Designing a minibinder against a TlpA family disulfide reductase

The target is a TlpA family protein disulfide reductase from Bacteroidota, or possibly one domain of it. The site takes in its Trp-Cys-Gly-Pro-Cys motif, nearby helical residues and several surrounding loops.

Target sequence: MAYLFQAEDKFGNNFNLERFIGKVVFFDTWATWCGPCINHRPKVLKFAEKYRNNDEVEILLISVDSSKDKWLSFLDKENQEFGKNLFIENGMRTEFGDNYNIKSIPRYILIGKDGKIINSNINEPSLAVENEIENALREK

Starting binder, 71 residues long: DPDELPPAERRRRGRRLYAAYRRHRREHPELSPFDAFYEFANENDDEFGRVTRGAPSGSPEAFEAYMRRLI

A model of the two together, with the target as the first chain:
Amino acid sequence: MAYLFQAEDKFGNNFNLERFIGKVVFFDTWATWCGPCINHRPKVLKFAEKYRNNDEVEILLISVDSSKDKWLSFLDKENQEFGKNLFIENGMRTEFGDNYNIKSIPRYILIGKDGKIINSNINEPSLAVENEIENALREK
Amino acid sequence: DPDELPPAERRRRGRRLYAAYRRHRREHPELSPFDAFYEFANENDDEFGRVTRGAPSGSPEAFEAYMRRLI
């Protein structure tokens, strides 16, 4: 079973990964200070947009910044709402980073409907990743 | 990309950023390399993000290797 981390949304509501059991979960671990994460951001957001109306898939966009205000300011400037934007304060230095062994970002992880990790270091969004999601959706 | 720096400017700002990073490491010997990197990156997020657009990832090792190539 994947570690059931907690994160908060931009309104301060707490979310636990357990809420998404039964769905295929793709999550992107990023930060505002991470140049390569920022370079990937447009592709990740377009990927999230593609799945916006699919109730069986959750695209989570998890910031591991130390400052919630910097994260929120970045989102405001970006001005788009695709995917579920979540925040784990200092996430790479917490149980989240430890349990997923996240030592470098961007980091993409695919979790199946049963809450088990399918791929702990999946590639950035692409047709191959879409095929992985489709395969995961077909599994019981 | 409106936030992407021209190559020469990235090198110049990269040199300044890396010097500041090295000072941060010296001023905080109690922090592990990972903790010092993470703290510095978060404290300098805008400049760090702009300079590291060419790096393969956000980690202390990737940053060090990238900076050696950049400057």

The binder meets the target with its second helix and the loop that follows. The helix lies across target Trp33 and reaches Ser66, Lys70, Met92 and Arg93, while the loop runs past target Ile38, Asn39, Ser104 and Ile105.

All structures and binding outcomes here are computed, and none has been measured. Each trial makes one or two substitutions in the parent, the best design so far, and is compared with it.

Trial 1. Leucine in place of Ala41, in the binder's second helix, is predicted to diminish binding sharply. The alanine's methyl group rests against target Trp33, and with leucine there is no reliable model of the complex. A likely reading is that the helix sits too close to the tryptophan to admit a longer side chain. The starting design remains the parent.

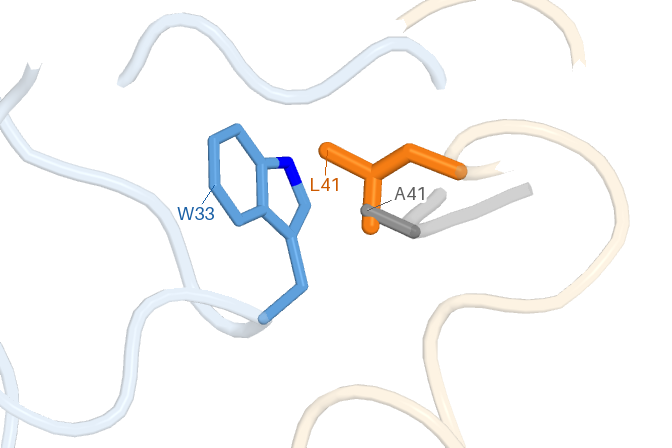
Leucine in place of binder Ala41 near target Trp33, with the old side chain gray, the new one orange and the target blue. In every panel, a dashed line is a polar contact in that particular model; only those that persist from model to model count as bonds in the text.

Trial 2. Glutamine in place of Asp45 in the same helix, with lysine in place of Arg53 in the loop, is expected to hurt. In the parent, Asp45 hydrogen bonds to target Thr32, touches Trp33 and forms a salt bridge with Lys70. Arg53 lies along target Gly35, Ile38 and Asn39, hydrogen bonding to the last. Glutamine removes a charge and lysine lacks arginine's flat tip, but the variant's pose is uncertain and neither can be singled out. Both are dropped.

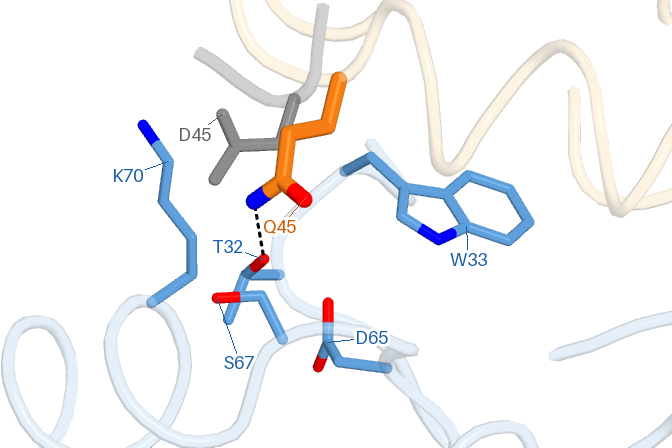
Glutamine in place of binder Asp45, with target Thr32, Trp33 and Lys70.

Trial 3. Threonine in place of the binder's helical Gly49, with phenylalanine in place of Arg53, is computed to be unfavorable. Threonine keeps glycine's backbone hydrogen bond to target Trp33, adds bonds to the backbone of Thr32 and Trp33, and touches Trp33 and Ile38. Phenylalanine still meets target Ile38 and Asn39 but gives up Gly35 and the hydrogen bonds to Asn39. Binder Asp45 also loses its bond to Thr32. The losses may outweigh the gains, and the parent stays.

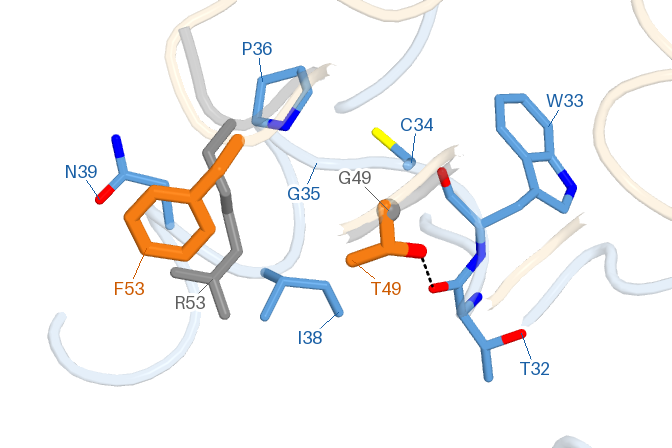
Threonine in place of binder Gly49 and phenylalanine in place of Arg53, with target Trp33, Ile38 and Asn39.

Trial 4. Serine in place of binder Asp45 is predicted to boost binding. It stays against target Trp33 while giving up both the hydrogen bond to Thr32 and the salt bridge with Lys70, so the contacts alone do not explain the gain. Perhaps a small, neutral group is easier to bury beside the tryptophan than a carboxylate, which is costly to strip of water. The Ser45 design becomes the parent.

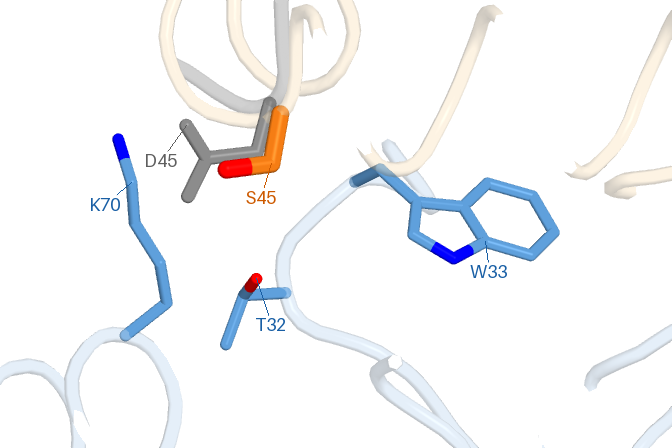
Serine in place of binder Asp45, with target Thr32, Trp33 and Lys70.

Trial 5. With glutamate in place of binder Ala41 and asparagine in place of Ser45, the modelled interaction gets much weaker. Both original residues are small and touch target Trp33 from successive helical turns, and the variant cannot be placed with confidence. Crowding would agree with trial 1, and glutamate adds a charge beside the ring, though the two effects cannot be separated. Neither is kept.

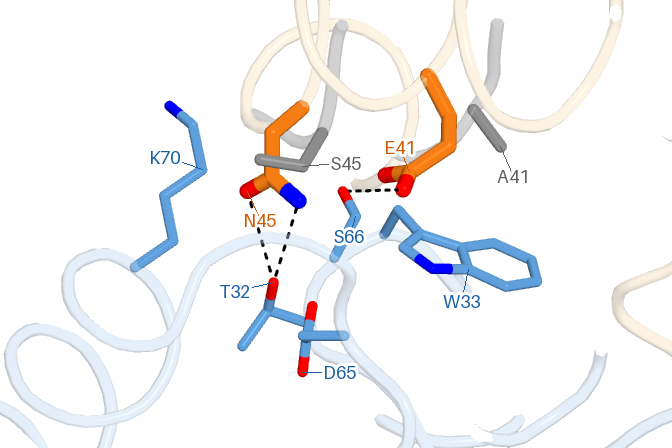
Glutamate in place of binder Ala41 and asparagine in place of Ser45, with target Trp33, Ser66 and Lys70.

Trial 6. Lysine in place of Ser57, in the binder's loop, is expected to help. Serine hydrogen bonds to target Ser104, whereas lysine bonds to the backbone of Pro106. A proline backbone offers only its carbonyl oxygen, which a long, flexible donor is well suited to reach, and this may be the better pairing. Lys57 joins Ser45 in the parent.

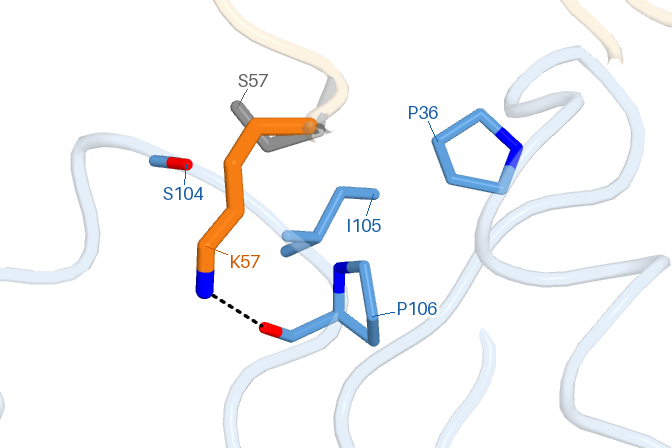
Lysine in place of binder Ser57, with target Ser104, Ile105 and Pro106.

Trial 7. Isoleucine in place of binder Ser45 is predicted to be deleterious. Serine touches only target Trp33, while isoleucine also reaches Thr32 and Lys70, and neighboring binder Asp46 loses a salt bridge with Lys70. A branched hydrocarbon probably suits this partly polar spot poorly, even though it touches more of it. Serine stays.

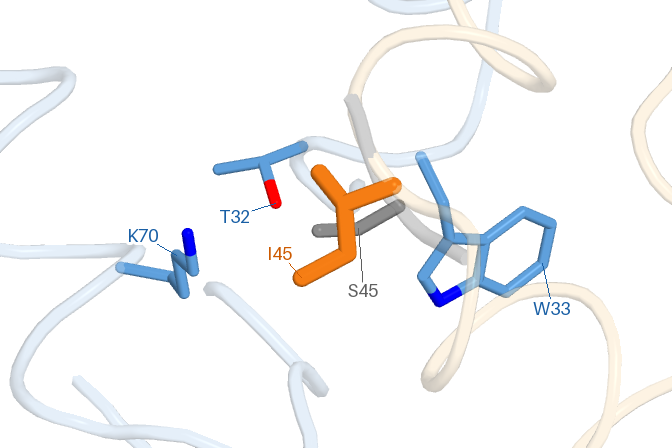
Isoleucine in place of binder Ser45, with target Thr32, Trp33 and Lys70.

Trial 8. Tryptophan in place of Asp35 and glutamine in place of Asn42, both in the binder's second helix, are computed to be strongly unfavorable. Tryptophan lies against target Met92 and Arg93 but cannot reproduce the aspartate's salt bridge with Arg93. Glutamine keeps asparagine's contact with target Trp33 and Ser66 and its bond to the Ser66 backbone, but trades hydrogen bonds to those two side chains for one to Asn90. Binder Ser45 gains a bond to Lys70. Either the lost charge pair or the longer amide could be responsible, and both substitutions are discarded.

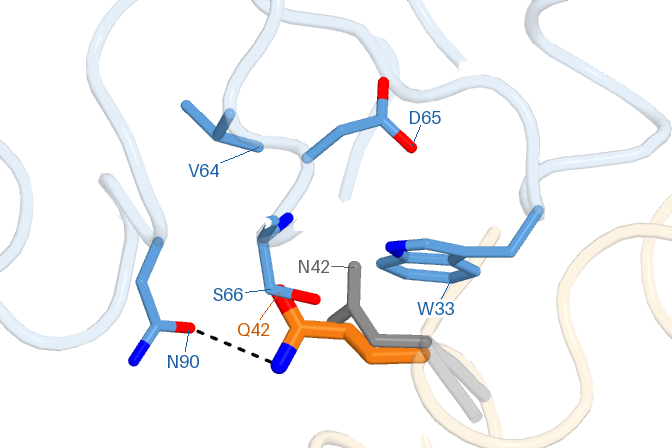
Glutamine in place of binder Asn42, with target Trp33, Ser66 and Asn90.

Trial 9. Tyrosine in place of binder Arg53 is predicted to be neutral. The ring covers target Ile38 and Asn39, and the binder's backbone still hydrogen bonds to Asn39, although the side-chain bond and the contact with Gly35 disappear. This suggests that a broad side chain can do arginine's job without its charge. The parent keeps arginine.

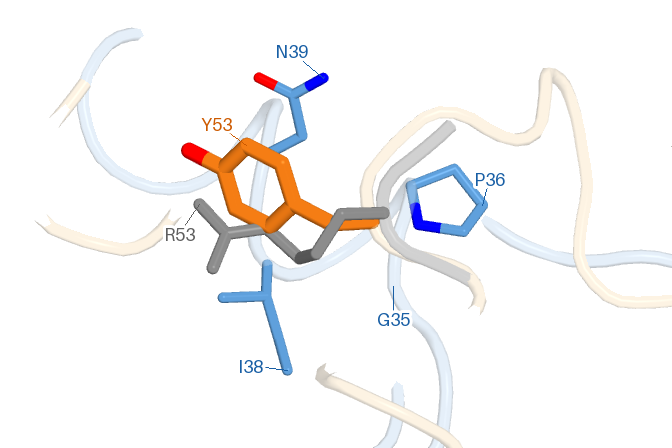
Tyrosine in place of binder Arg53, with target Gly35, Ile38 and Asn39.

Trial 10. Isoleucine in place of binder Asn42, with arginine in place of Ala55 in the loop, is expected to hurt badly. Isoleucine cannot make asparagine's side-chain hydrogen bonds to target Trp33 and Ser66, and arginine puts a long, charged group where alanine only grazes target Pro36. No dependable pose emerges to show which matters more. The parent is unchanged.

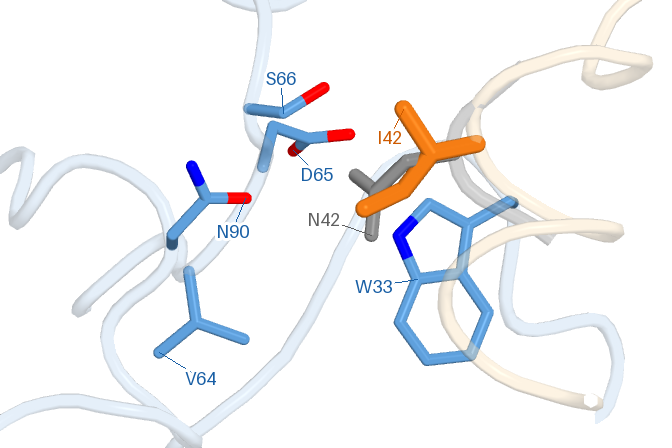
Isoleucine in place of binder Asn42, with target Trp33, Ser66 and Asn90.

Trial 11. Serine in place of binder Asn42, with lysine in place of Ala55, is predicted to diminish binding greatly. Serine shortens the polar group facing target Trp33 and Ser66, while lysine adds length and charge near Pro36. The binding geometry is again unresolved. This pair shares a long, basic residue at position 55 with the previous one, which is suggestive but not proof. It is set aside.

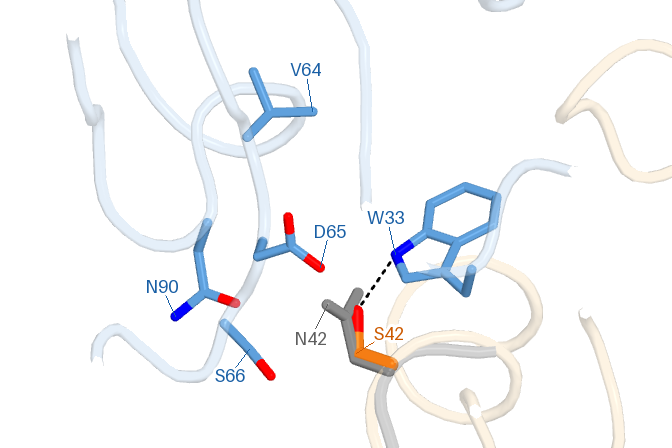
Serine in place of binder Asn42, with target Trp33, Ser66 and Asn90.

Trial 12. With arginine in place of binder Ala55 as the only substitution, the modelled interaction gets far weaker. Alanine's faint contact with target Pro36 hardly explains this, and the variant has no trustworthy pose. The loop may need a small residue here to sit properly. Position 55 could therefore account for trials 10 and 11, which say little about position 42. Alanine is retained.

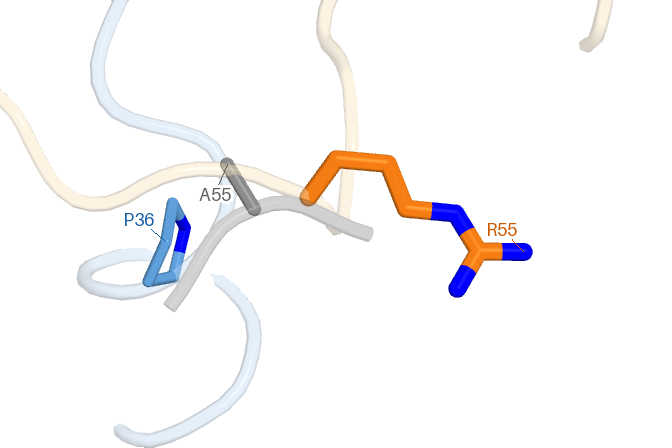
Arginine in place of binder Ala55, with target Pro36.

Trial 13. Alanine in place of Pro60, in the binder's third helix, is computed to make little difference. Neither residue holds a lasting contact with the target, although binder Phe34 gains one with target Arg93. Proline's rigidity seems dispensable here, but with no clear gain the parent stands.

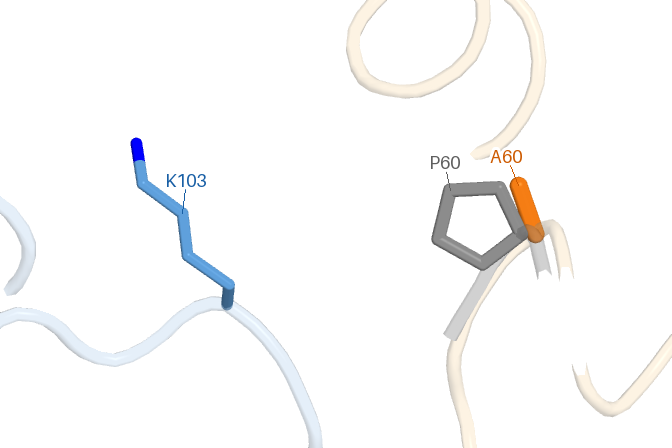
Alanine in place of binder Pro60, with target Lys103.

Trial 14. Methionine in place of the binder's helical Tyr38, with phenylalanine in place of Lys57, is predicted to be highly deleterious. In the parent, the tyrosine sits against target Trp33 and Met92, and the lysine hydrogen bonds to the Pro106 backbone. The pair removes an aromatic ring from one place and a donor from the other. Either could matter, especially as the new pose is uncertain, and neither is carried forward.

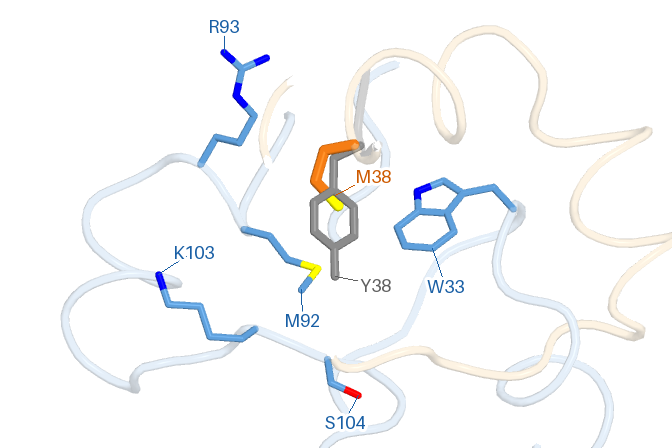
Methionine in place of binder Tyr38, with the variant laid onto the earlier design's pose near target Trp33, Met92 and Arg93.

Trial 15. Alanine in place of binder Gly49, with glutamate in place of Pro56 in the loop, is predicted to be beneficial. Alanine preserves the backbone hydrogen bond with target Trp33 and adds a methyl group against that residue. Glutamate, like proline, only brushes target Pro36, and binder Arg53 slips off Ile38. The added packing and alanine's greater preference for helices are plausible causes, but a change in the loop could also contribute. Both substitutions enter the parent.

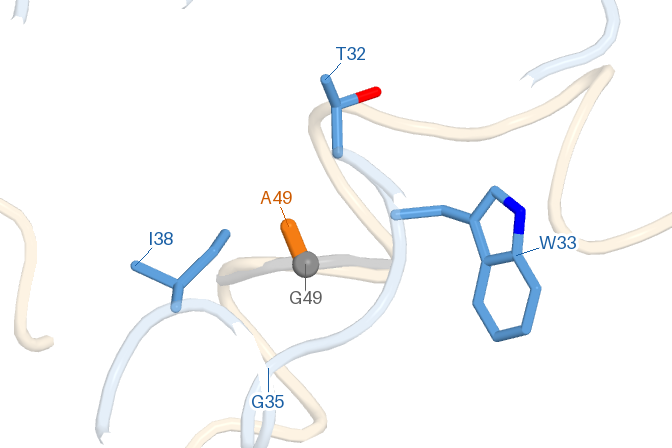
Alanine in place of binder Gly49, with target Thr32, Trp33, Gly35 and Ile38.

Trial 16. With serine in place of binder Asn42 and alanine in place of Gly58 in the loop, the modelled interaction gets stronger. Serine keeps a hydrogen bond to target Ser66 but gives up asparagine's other contacts with Ser66 and Trp33. Alanine retains the backbone hydrogen bond with target Ile105 and gains contact with Cys34. Elsewhere, binder Ser45 bonds to Lys70 and Arg53 returns to Ile38. The methyl group may fill a small gap, though the credit belongs to the pair. Both are kept, and Ser42 proves acceptable in this setting despite trial 11.

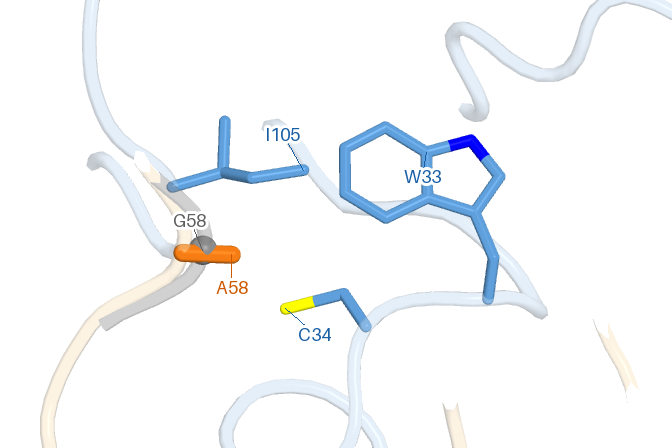
Alanine in place of binder Gly58, with target Trp33, Cys34 and Ile105.

Trial 17. Tyrosine in place of the binder's helical Phe37, with another tyrosine in place of Ala55, is expected to hurt severely. Tyr37 meets target Trp33 as phenylalanine does, Tyr55 presses more fully against Pro36, and binder Lys57 gains contact with Ser104. However, binder Tyr38 loses a hydrogen bond to the target's Met92 backbone, and Arg53 leaves Ile38. Bulk at position 55 may shift the binder, in line with trial 12, but the new hydroxyl at 37 cannot be excluded. The parent stays.

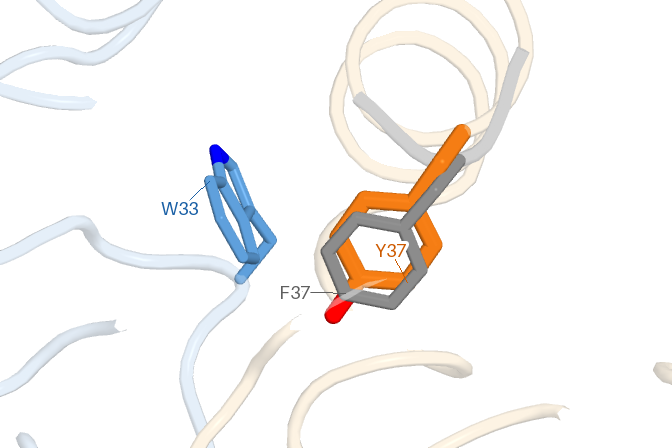
Tyrosine in place of binder Phe37, with target Trp33.

Trial 18. Asparagine in place of binder Arg53 is computed to be unfavorable. It only skims target Gly35, Pro36 and Asn39, losing arginine's contact with Ile38 and its hydrogen bonds to Asn39. Asparagine appears too short to cover this stretch of helix, so arginine remains.

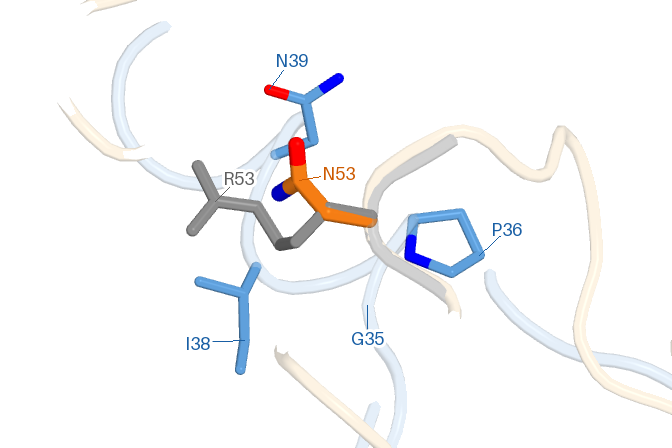
Asparagine in place of binder Arg53, with target Gly35, Pro36, Ile38 and Asn39.

Trial 19. Tyrosine in place of binder Arg53, now in the updated parent, is predicted to leave binding about the same. It loses target Gly35 but covers Ile38 and Asn39, this time hydrogen bonding to Asn39 through both backbone and side chain. Binder Ala55 also settles against Pro36. As in trial 9, tyrosine looks like a fair stand-in, and the parent is kept.

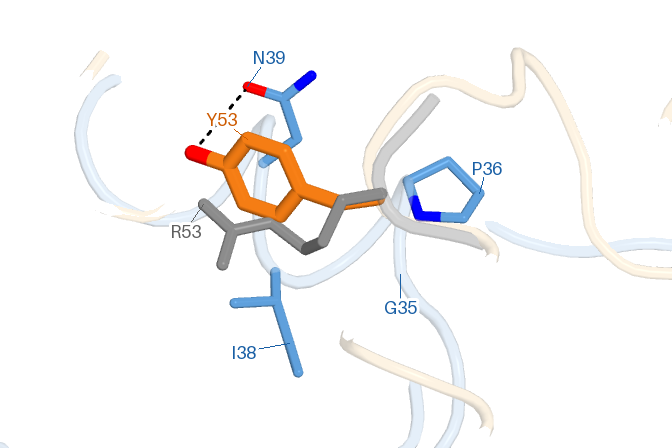
Tyrosine in place of binder Arg53, with target Gly35, Pro36, Ile38 and Asn39.

The best design overall comes from trial 16 and carries Ser42, Ser45, Ala49, Glu56, Lys57 and Ala58. It is predicted to bind far better than the starting design, and its interface is modelled with confidence.

Final binder: DPDELPPAERRRRGRRLYAAYRRHRREHPELSPFDAFYEFASENSDEFARVTRGAEKASPEAFEAYMRRLI

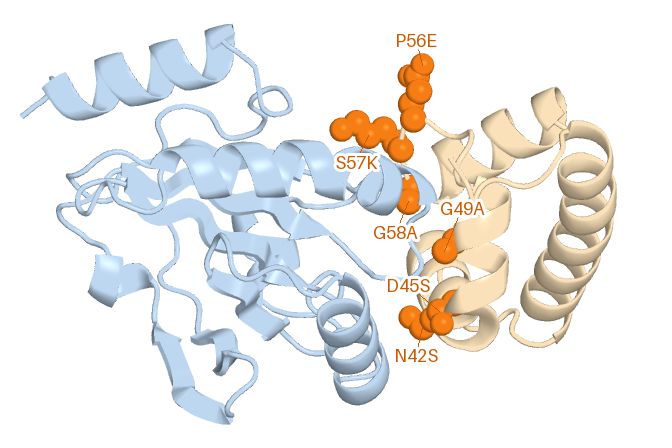
The whole final complex, with the target pale blue, the binder pale orange and side chains that differ from the start shown as orange spheres.

The predictions favor a binder that closely surrounds target Trp33, using aromatic Phe37, Tyr38 and Phe48 alongside small Ala41, Ser45 and Ala49. Ser42 and Ser45 offer short polar groups to target Ser66 and Lys70. Toward one end of the helix, binder Phe34 meets target Met92 and Lys103, Asp35 pairs with Arg93, and Tyr38 hydrogen bonds to the backbone of Val64, Gly91 and Met92. At the other, Thr52 bonds to the target's Gly35 backbone. Several of these residues were never varied alone, so their importance is inferred from the structure.

In the binder's loop, the predictions favor a large side chain that can hydrogen bond at position 53, either arginine or tyrosine, over target Ile38 and Asn39. They also favor lysine at 57, reaching the target's Pro106 backbone, and the best design has alanine at 58, against Cys34 and backbone-bonded to Ile105. They argue against enlarging Ala41 or Ala55, placing a bulky hydrophobic residue at 45, or shortening 53 to asparagine. Around Trp33 especially, a snug fit from small side chains is expected to serve better than added bulk.